# Side-chain replacements in a minibinder against ribosomal protein S15

The binder covers a helical surface of 30S ribosomal protein S15, where a patch of methionine, alanine, leucine and valine lies among positively charged lysines and arginines. It is a 64-residue minibinder that meets this surface with two helices.

Target sequence: MTSKSKLKELPKYEKEEVERLIIKLFKEGKKPSEIGHILRDQYGIPKVKMYNLSIREVIKKHVPEERENVPEDLFNLLKKAVIMYNHLQINKKDKRCRHAFQLVESKIRRLAEYYIRKGILPKDWEYSIEKAKLIVK

Starting binder sequence: MSDEEERQKQLEIAIAILDKYFDYALDKMLELIIKNPNDPKIQKYFDILRKIDKALDIVEKKLQ

Predicted complex (target, then binder):
């Protein structure tokens, strides 16, 4: 029962493959709701619940792993950037905080490039405010 | 120790010092914004942050 003819009747993806796909799509910047639609429409996975998975829980488990790859000084900057970002969403006219936020983002990118050169961060690591919000909490 | 290695070491030390001052000034500015957004010291710390950022840009360009 291990012939090629049985391959077409098997589920296309194992649970672990679906988990990796969710994480990949999240790293590409897709929102959790978008990930669900993409899995259904592009990968033929109508319900991730059939794997006993939740897109949000998979992402939450991945966030601690991302945090462990981030040095403490970079993590602290990301935390401050998120605080400033949240403040600016409420206080859109605070130009001083907006300018300081831009300076913090510049410092984050510079520090990340340093860690990429040292081999501590992956070469494909990129800062975004969405990534920072998940790394912090 | 070569001259190039010594030069890069001195530039890295300068960056580390500037980073410490940046973090301190940023923390003070954030504390003030949260506590009293009209505190005149906020402008002082913002000016310090801007100057440190310009200095970092200069030092990093020398590292290539």
């Amino acid at each position: 029962m291990t012939s090629k003819s049985k391959l077409k009747e098997l589920p296309k993806y194992e649970k672990e493959e679906v988990e990796r796909l969710i994480i990949k799509l999240f790293k590409e910047g897709k929102k959790p709701s978008e990930i669900g639609h993409i899995l259904r429409d592009q990968y033929g996975i109508p319900k991730v619940k059939m794997y006993n998975l939740s897109i949000r829980e998979v992402i939450k488990k991945h966030v601690p792993e991302e945090r462990e790859n981030v040095p403490e000084d970079l993590f602290n900057l990301l935390k401050k950037a998120v605080i400033m970002y949240n403040h600016l969403q409420i206080n859109k006219k605070d130009k001083r905080c907006r300018h300081a936020f831009q300076l913090v983002e510049s410092k984050i990118r510079r520090l990340a490039e340093y860690y990429i050169r040292k081999g501590i961060l992956p070469k494909d690591w990129e800062y975004s405010i969405e990534k920072a919000k998940l790394i912090v909490k | 120790m070569s001259d190039e290695e010594e030069r890069q070491k001195q530039l890295e030390i300068a960056i580390a010092i500037l980073d410490k001052y940046f973090d301190y000034a940023l923390d003070k500015m954030l504390e003030l914004i949260i506590k009293n957004p009209n505190d005149p010291k906020i402008q002082k710390y913002f000016d310090i942050l801007r100057k440190i950022d310009k200095a970092l840009d200069i030092v990093e360009k020398k590292l290539q």

All structures and effects on binding described here come from computation, not from measurement. Each design is compared with its parent, the best design so far, which at first is the starting sequence.

## Design 1: I33->M

Replacing I33 in binder helix 1 with methionine leaves predicted binding unchanged. Both side chains rest against target H87 and C97, so a flexible nonpolar residue seems able to stand in for a branched one. Binder Q43 gains a hydrogen bond to target R96 without evident benefit, and the parent stays.

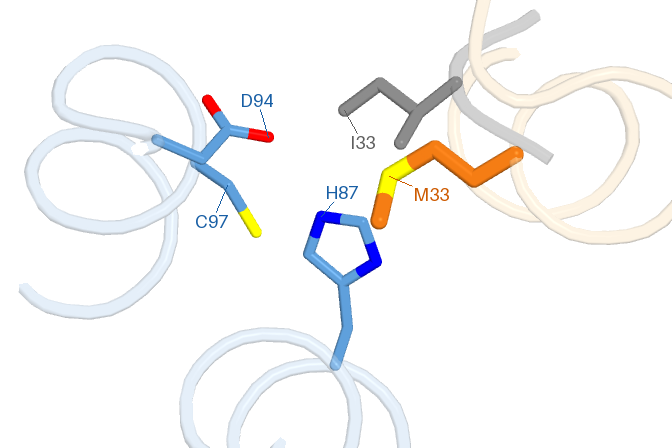
I33->M beside target H87, D94 and C97, with the old side chain in gray, the new one in orange and target residues in blue. Each close-up shows one of several predicted models, with close polar atoms joined by dashes; the text goes by what most predictions agree on, which may be fewer bonds.

## Design 2: L26->K

The helix 1 replacement L26->K is expected to reduce affinity greatly. The parent's leucine sits against target K80, M84 and V104, whereas the variant cannot be placed reliably. Lysine would bring a charge into a nonpolar contact beside another positive charge, a likely reason for the loss. L26 stays.

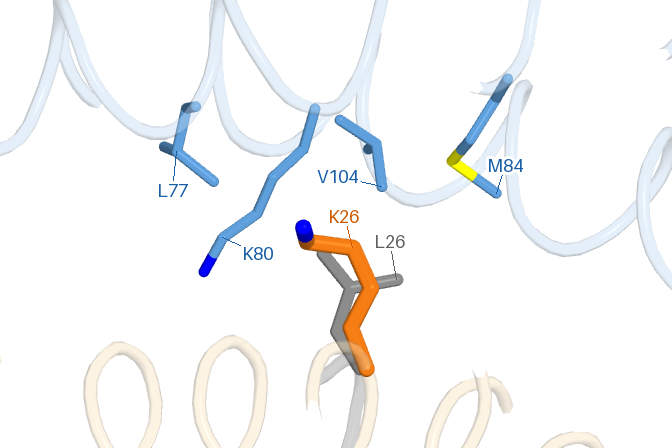
L26->K, laid onto the parent's pose, with target L77, K80, M84 and V104.

## Design 3: L49->I

With L49->I in helix 2, the design is predicted to bind about as well as the parent. Leucine only grazes target A100 and L103, and isoleucine grazes L103 alone. This peripheral position appears to tolerate a change of nonpolar shape, but the replacement is not kept.

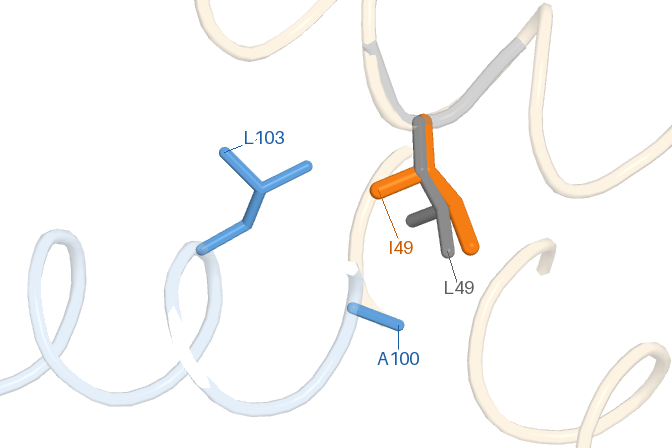
L49->I near target A100 and L103.

## Design 4: F22->Q

Predicted binding is essentially unchanged by F22->Q in helix 1. The ring lies against target L103, V104 and K107; glutamine keeps the L103 contact and hydrogen-bonds to K107. Elsewhere, binder L26 trades target K80 and M84 for A100, binder D19 loses its backbone hydrogen bond to K107, and binder Q43 gains a hydrogen bond to target R96. Gains and losses may cancel, and F22 stays.

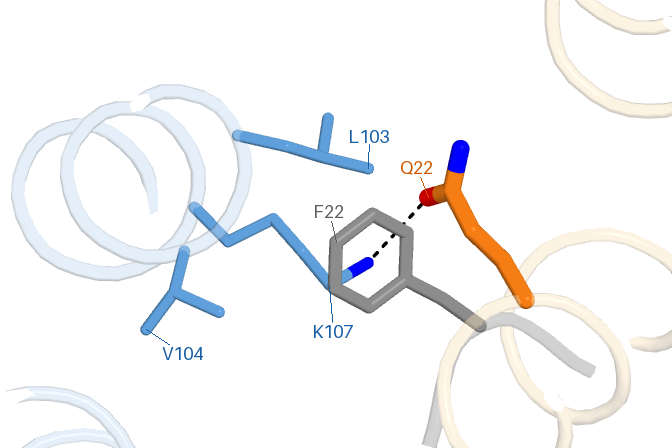
F22->Q with target L103, V104 and K107.

## Design 5: L30->K and L56->Y

Together, L30->K and L56->Y are predicted to weaken binding severely. In the parent, L30 of helix 1 contacts target K80 and M84, while L56 of helix 2 just reaches target R110. No dependable arrangement emerges for the variant, which is dropped. Repulsion between the new lysine and K80 is plausible, but the tyrosine may also contribute.

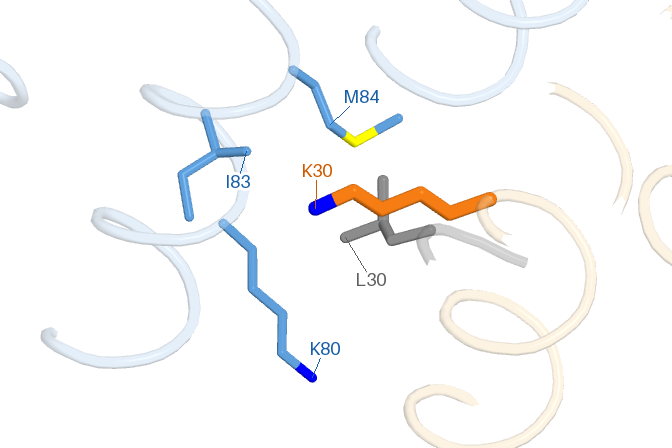
L30->K with target K80, I83 and M84.

## Design 6: L30->T

On its own, L30->T is expected to reduce affinity. The variant's position on the target is uncertain, so its contacts cannot be read. Threonine is shorter and more polar than leucine, and probably covers target M84 and the hydrocarbon stem of K80 less well. The parent keeps L30.

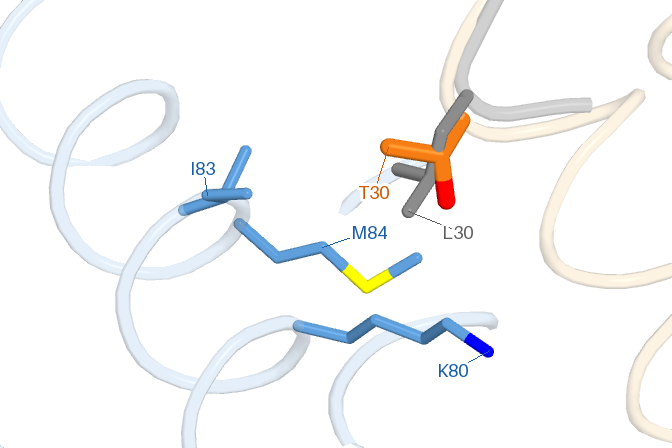
L30->T with target K80, I83 and M84.

## Design 7: L26->N

The L26->N design is predicted to bind worse and is set aside. It has no well-defined pose to compare with leucine's fit against target K80, M84 and V104. Asparagine is close to leucine in size and uncharged, so this result and the lysine result both suggest that polarity is costly here.

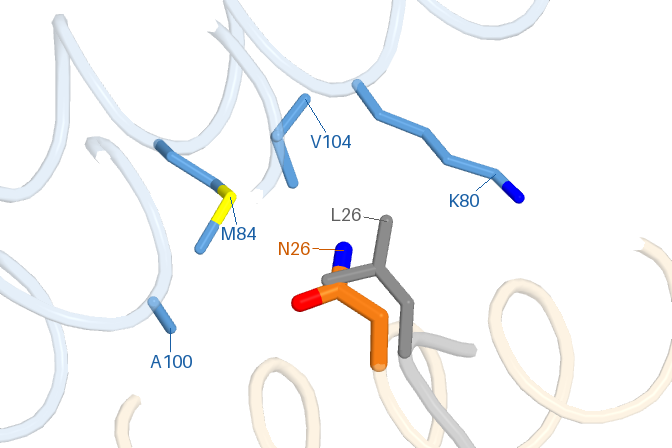
L26->N among target K80, M84, A100 and V104.

## Design 8: I42->L

I42->L, in helix 2, makes no appreciable difference to predicted binding. Isoleucine brushes target R96, and leucine makes no lasting contact with the target. That marginal contact seems to contribute little in this parent, which is retained.

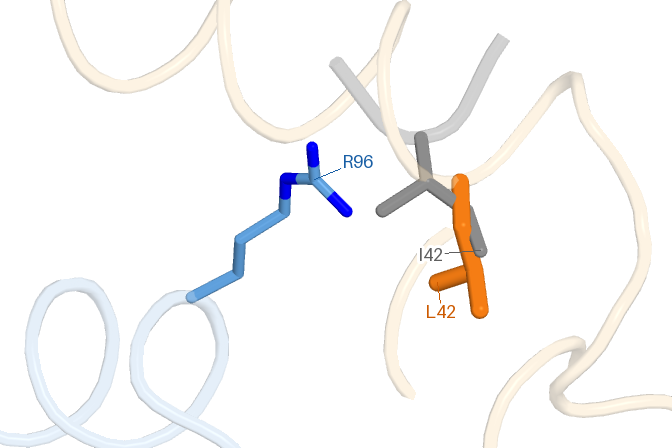
I42->L near target R96.

## Design 9: D27->L and L30->A

Predicted binding is sharply reduced by D27->L with L30->A, both in helix 1. The parent's D27 forms a salt bridge with target K80, and its L30 lies against K80 and M84; the variant has no trustworthy placement. Leucine cannot make that salt bridge and alanine offers little nonpolar surface, so either could be responsible. Neither is kept.

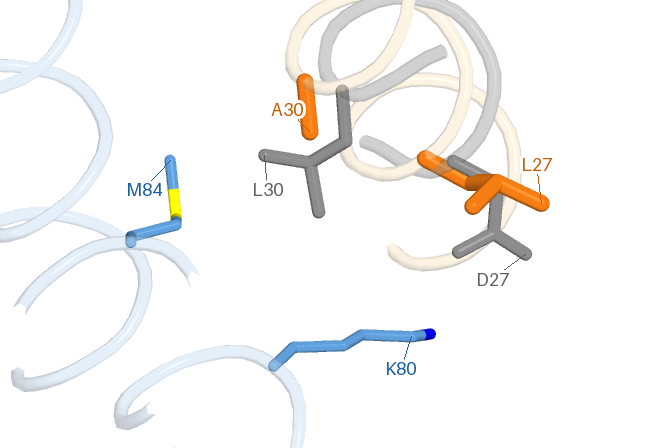
D27->L and L30->A with target K80 and M84.

## Design 10: I33->Q

I33->Q is predicted to weaken binding. Isoleucine meets target H87 and C97, but the glutamine variant's contacts remain unresolved. Methionine, of similar length, is tolerated here, which points to the polar amide as the likely problem. The parent stands.

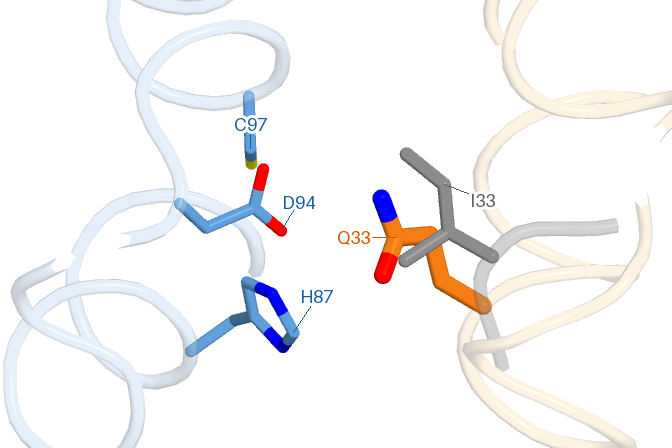
I33->Q beside target H87, D94 and C97.

## Design 11: L26->M and D53->Y

Combining L26->M with D53->Y is expected to reduce affinity. In the parent, L26 contacts target K80, M84 and V104, and D53 of helix 2 leans on target L103. The variant settles into no clear pose and is discarded. Methionine keeps nonpolar character while tyrosine exchanges a charge for bulk, but their effects cannot be separated.

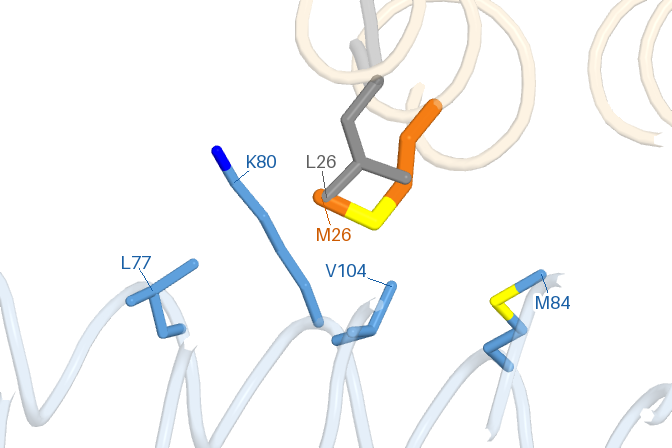
L26->M with target L77, K80, M84 and V104.

## Design 12: D23->N

With D23->N in helix 1, predicted binding is improved. Aspartate forms a salt bridge with target K107, whereas the neutral asparagine only skims target L77, K80 and K107. Binder D19 also loses its backbone hydrogen bond to K107. These contacts do not explain the gain, though an amide may cost less than a charge to shield partly from water. This design becomes the parent.

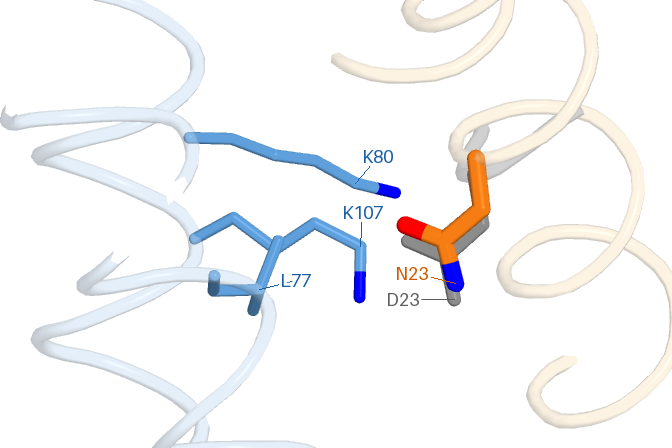
D23->N with target L77, K80 and K107.

## Design 13: I33->R and L49->F

A design carrying I33->R and L49->F is predicted to bind far worse. The parent's I33 contacts target H87 and C97, and its L49 lightly touches target L103; the variant cannot be positioned with confidence. Arginine may suit position 33 poorly, as glutamine does, and phenylalanine may crowd its neighbours, but neither is tested alone. Both are dropped.

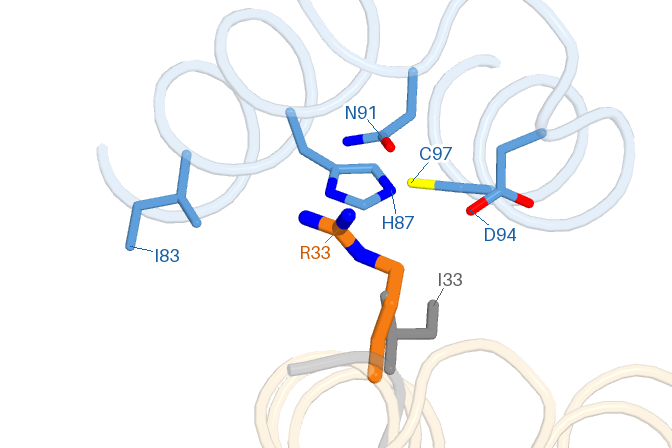
I33->R, laid onto the parent's pose, with target I83, H87, N91, D94 and C97.

## Design 14: L49->E

Predicted binding is reduced by L49->E. Leucine's faint contact with target L103 hardly accounts for this, and the variant's binding mode is unclear. Since isoleucine is tolerated, the position may need nonpolar character, either beside L103 or to support the binder's own fold. L49 stays.

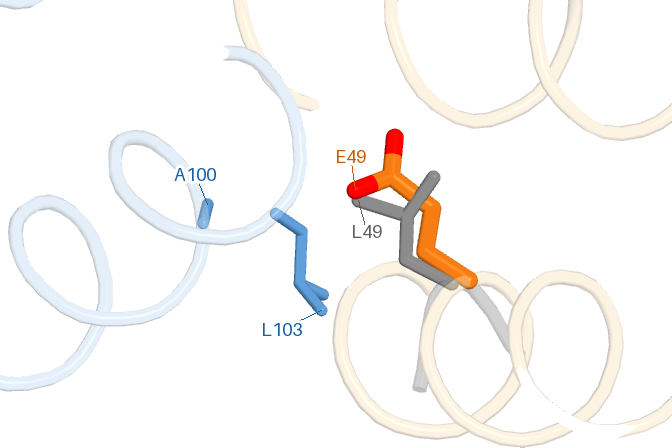
L49->E near target A100 and L103.

## Design 15: L56->K

L56->K is expected to reduce affinity. Leucine sits at the edge of contact with target K107 and R110, and no reliable complex is obtained with lysine. A positive charge could be repelled by those neighbours, although this is inferred only from the parent's geometry. L56 is retained.

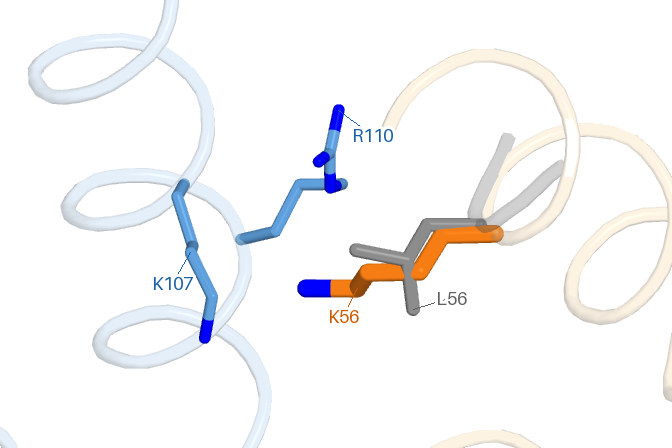
L56->K, laid onto the parent's pose, with target K107 and R110.

## Design 16: M29->Y

In helix 1, M29->Y is predicted to strengthen binding greatly. Methionine contacts target A100; tyrosine keeps that contact, lies against target C97 and hydrogen-bonds to its backbone. Binder F46 also gains contact with target R96. The benefit probably comes from a rigid ring that covers more surface while presenting a hydroxyl to the main chain. Y29 joins N23 in the new parent.

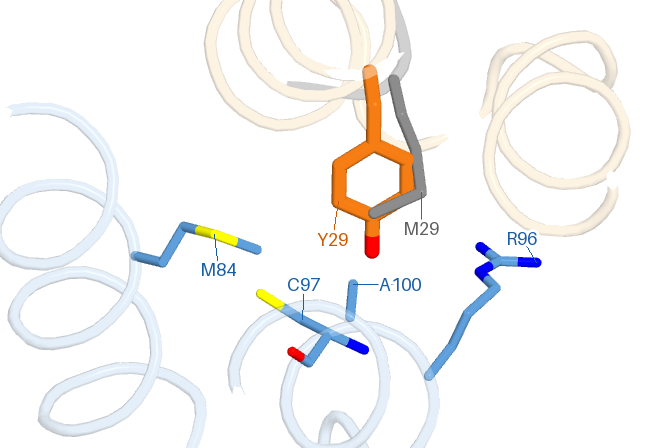
M29->Y with target M84, R96, C97 and A100.

## Design 17: F46->A

The helix 2 replacement F46->A is expected to reduce affinity substantially. Phenylalanine spans target R96, H99 and A100, while alanine holds no persistent contact. Binder D19 and I42 also lose their packing against target K107 and R96, respectively, suggesting that the ring helps seat the wider interface. F46 stays.

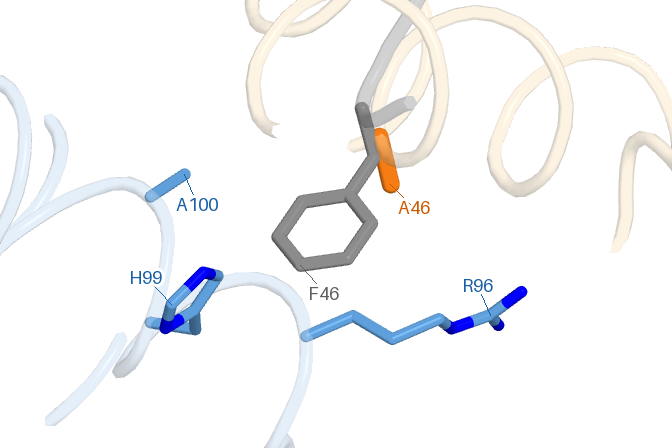
F46->A with target R96, H99 and A100.

## Design 18: Y29->G and Q43->S

With Y29->G and Q43->S, the design is predicted to bind much worse. Glycine gives up the tyrosine's contacts with target C97 and A100, including the hydrogen bond. In helix 2, serine scarcely reaches target R96, to which glutamine hydrogen-bonds. Binder F22 and F46 also lose contact with target L103 and H99, respectively. Design 16 makes the missing ring a likely cause, but serine's share is unknown. The parent is kept.

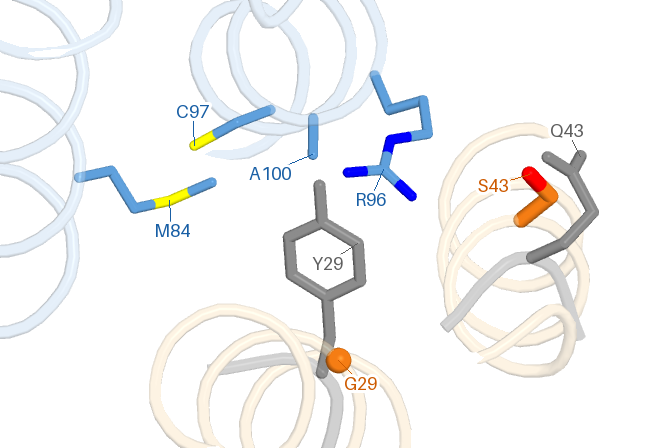
Y29->G and Q43->S with target M84, R96, C97 and A100.

## Design 19: L30->I and I33->M

Pairing L30->I with I33->M is expected to enhance affinity. I30 preserves leucine's contacts with target K80 and M84. I33 contacts only target H87 in this parent, whereas M33 reaches M84, H87 and C97, and binder Y29 gains contact with target R96. I33->M alone is neutral in the starting sequence, so the gain may reflect I30, the pair, or methionine's new setting beside Y29. Both replacements are kept.

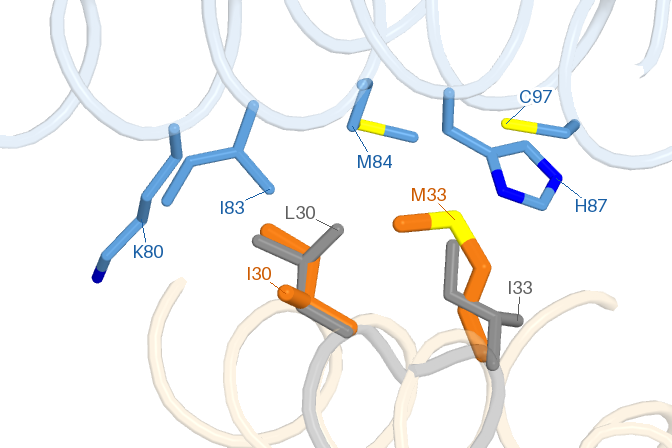
L30->I and I33->M with target K80, I83, M84, H87 and C97.

## The resulting binder: D23->N, M29->Y, L30->I and I33->M

Design 19 is the best overall. It is predicted to bind far better than the starting design, and its interface is modelled with confidence.

Final binder sequence: MSDEEERQKQLEIAIAILDKYFNYALDKYIELMIKNPNDPKIQKYFDILRKIDKALDIVEKKLQ

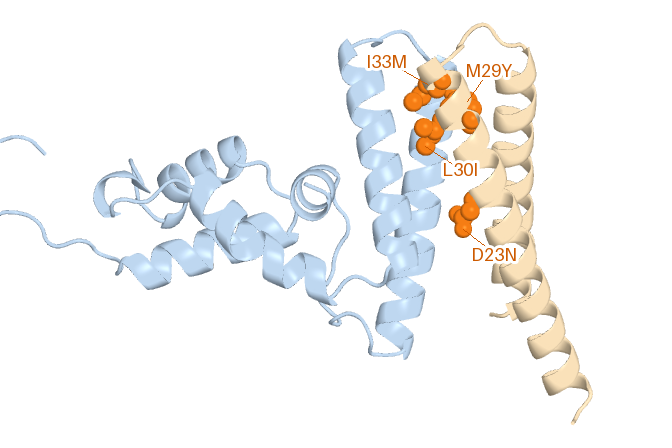
The whole final complex, with the target in pale blue, the binder in pale orange and the side chains that differ from the start as orange spheres.

## What this target wants from a binder

The predictions favor sizeable nonpolar side chains along helix 1, with binder L26, I30 and M33 covering target M84 and its neighbours K80, H87, C97 and V104. They also favor aromatic rings around target R96 and A100: tyrosine at binder position 29, which hydrogen-bonds to the C97 backbone, and phenylalanine at 46. Binder position 22 is more permissive, accepting phenylalanine or glutamine.

Around this core, the final model pairs binder D19 with target K107, binder D27 with target K80, and binder D53, D57 and E60 with target R110. None of these salt bridges is tested in isolation, and binder position 23, where neutral asparagine is preferred, shows that a charge pair need not improve predicted binding.

The predictions disfavor polar or charged side chains at binder positions 26, 30 and 33, and removal of the rings at 29 and 46. They also disfavor glutamate at 49 and lysine at 56, so even these positions, with little target contact in their parents, appear best left nonpolar.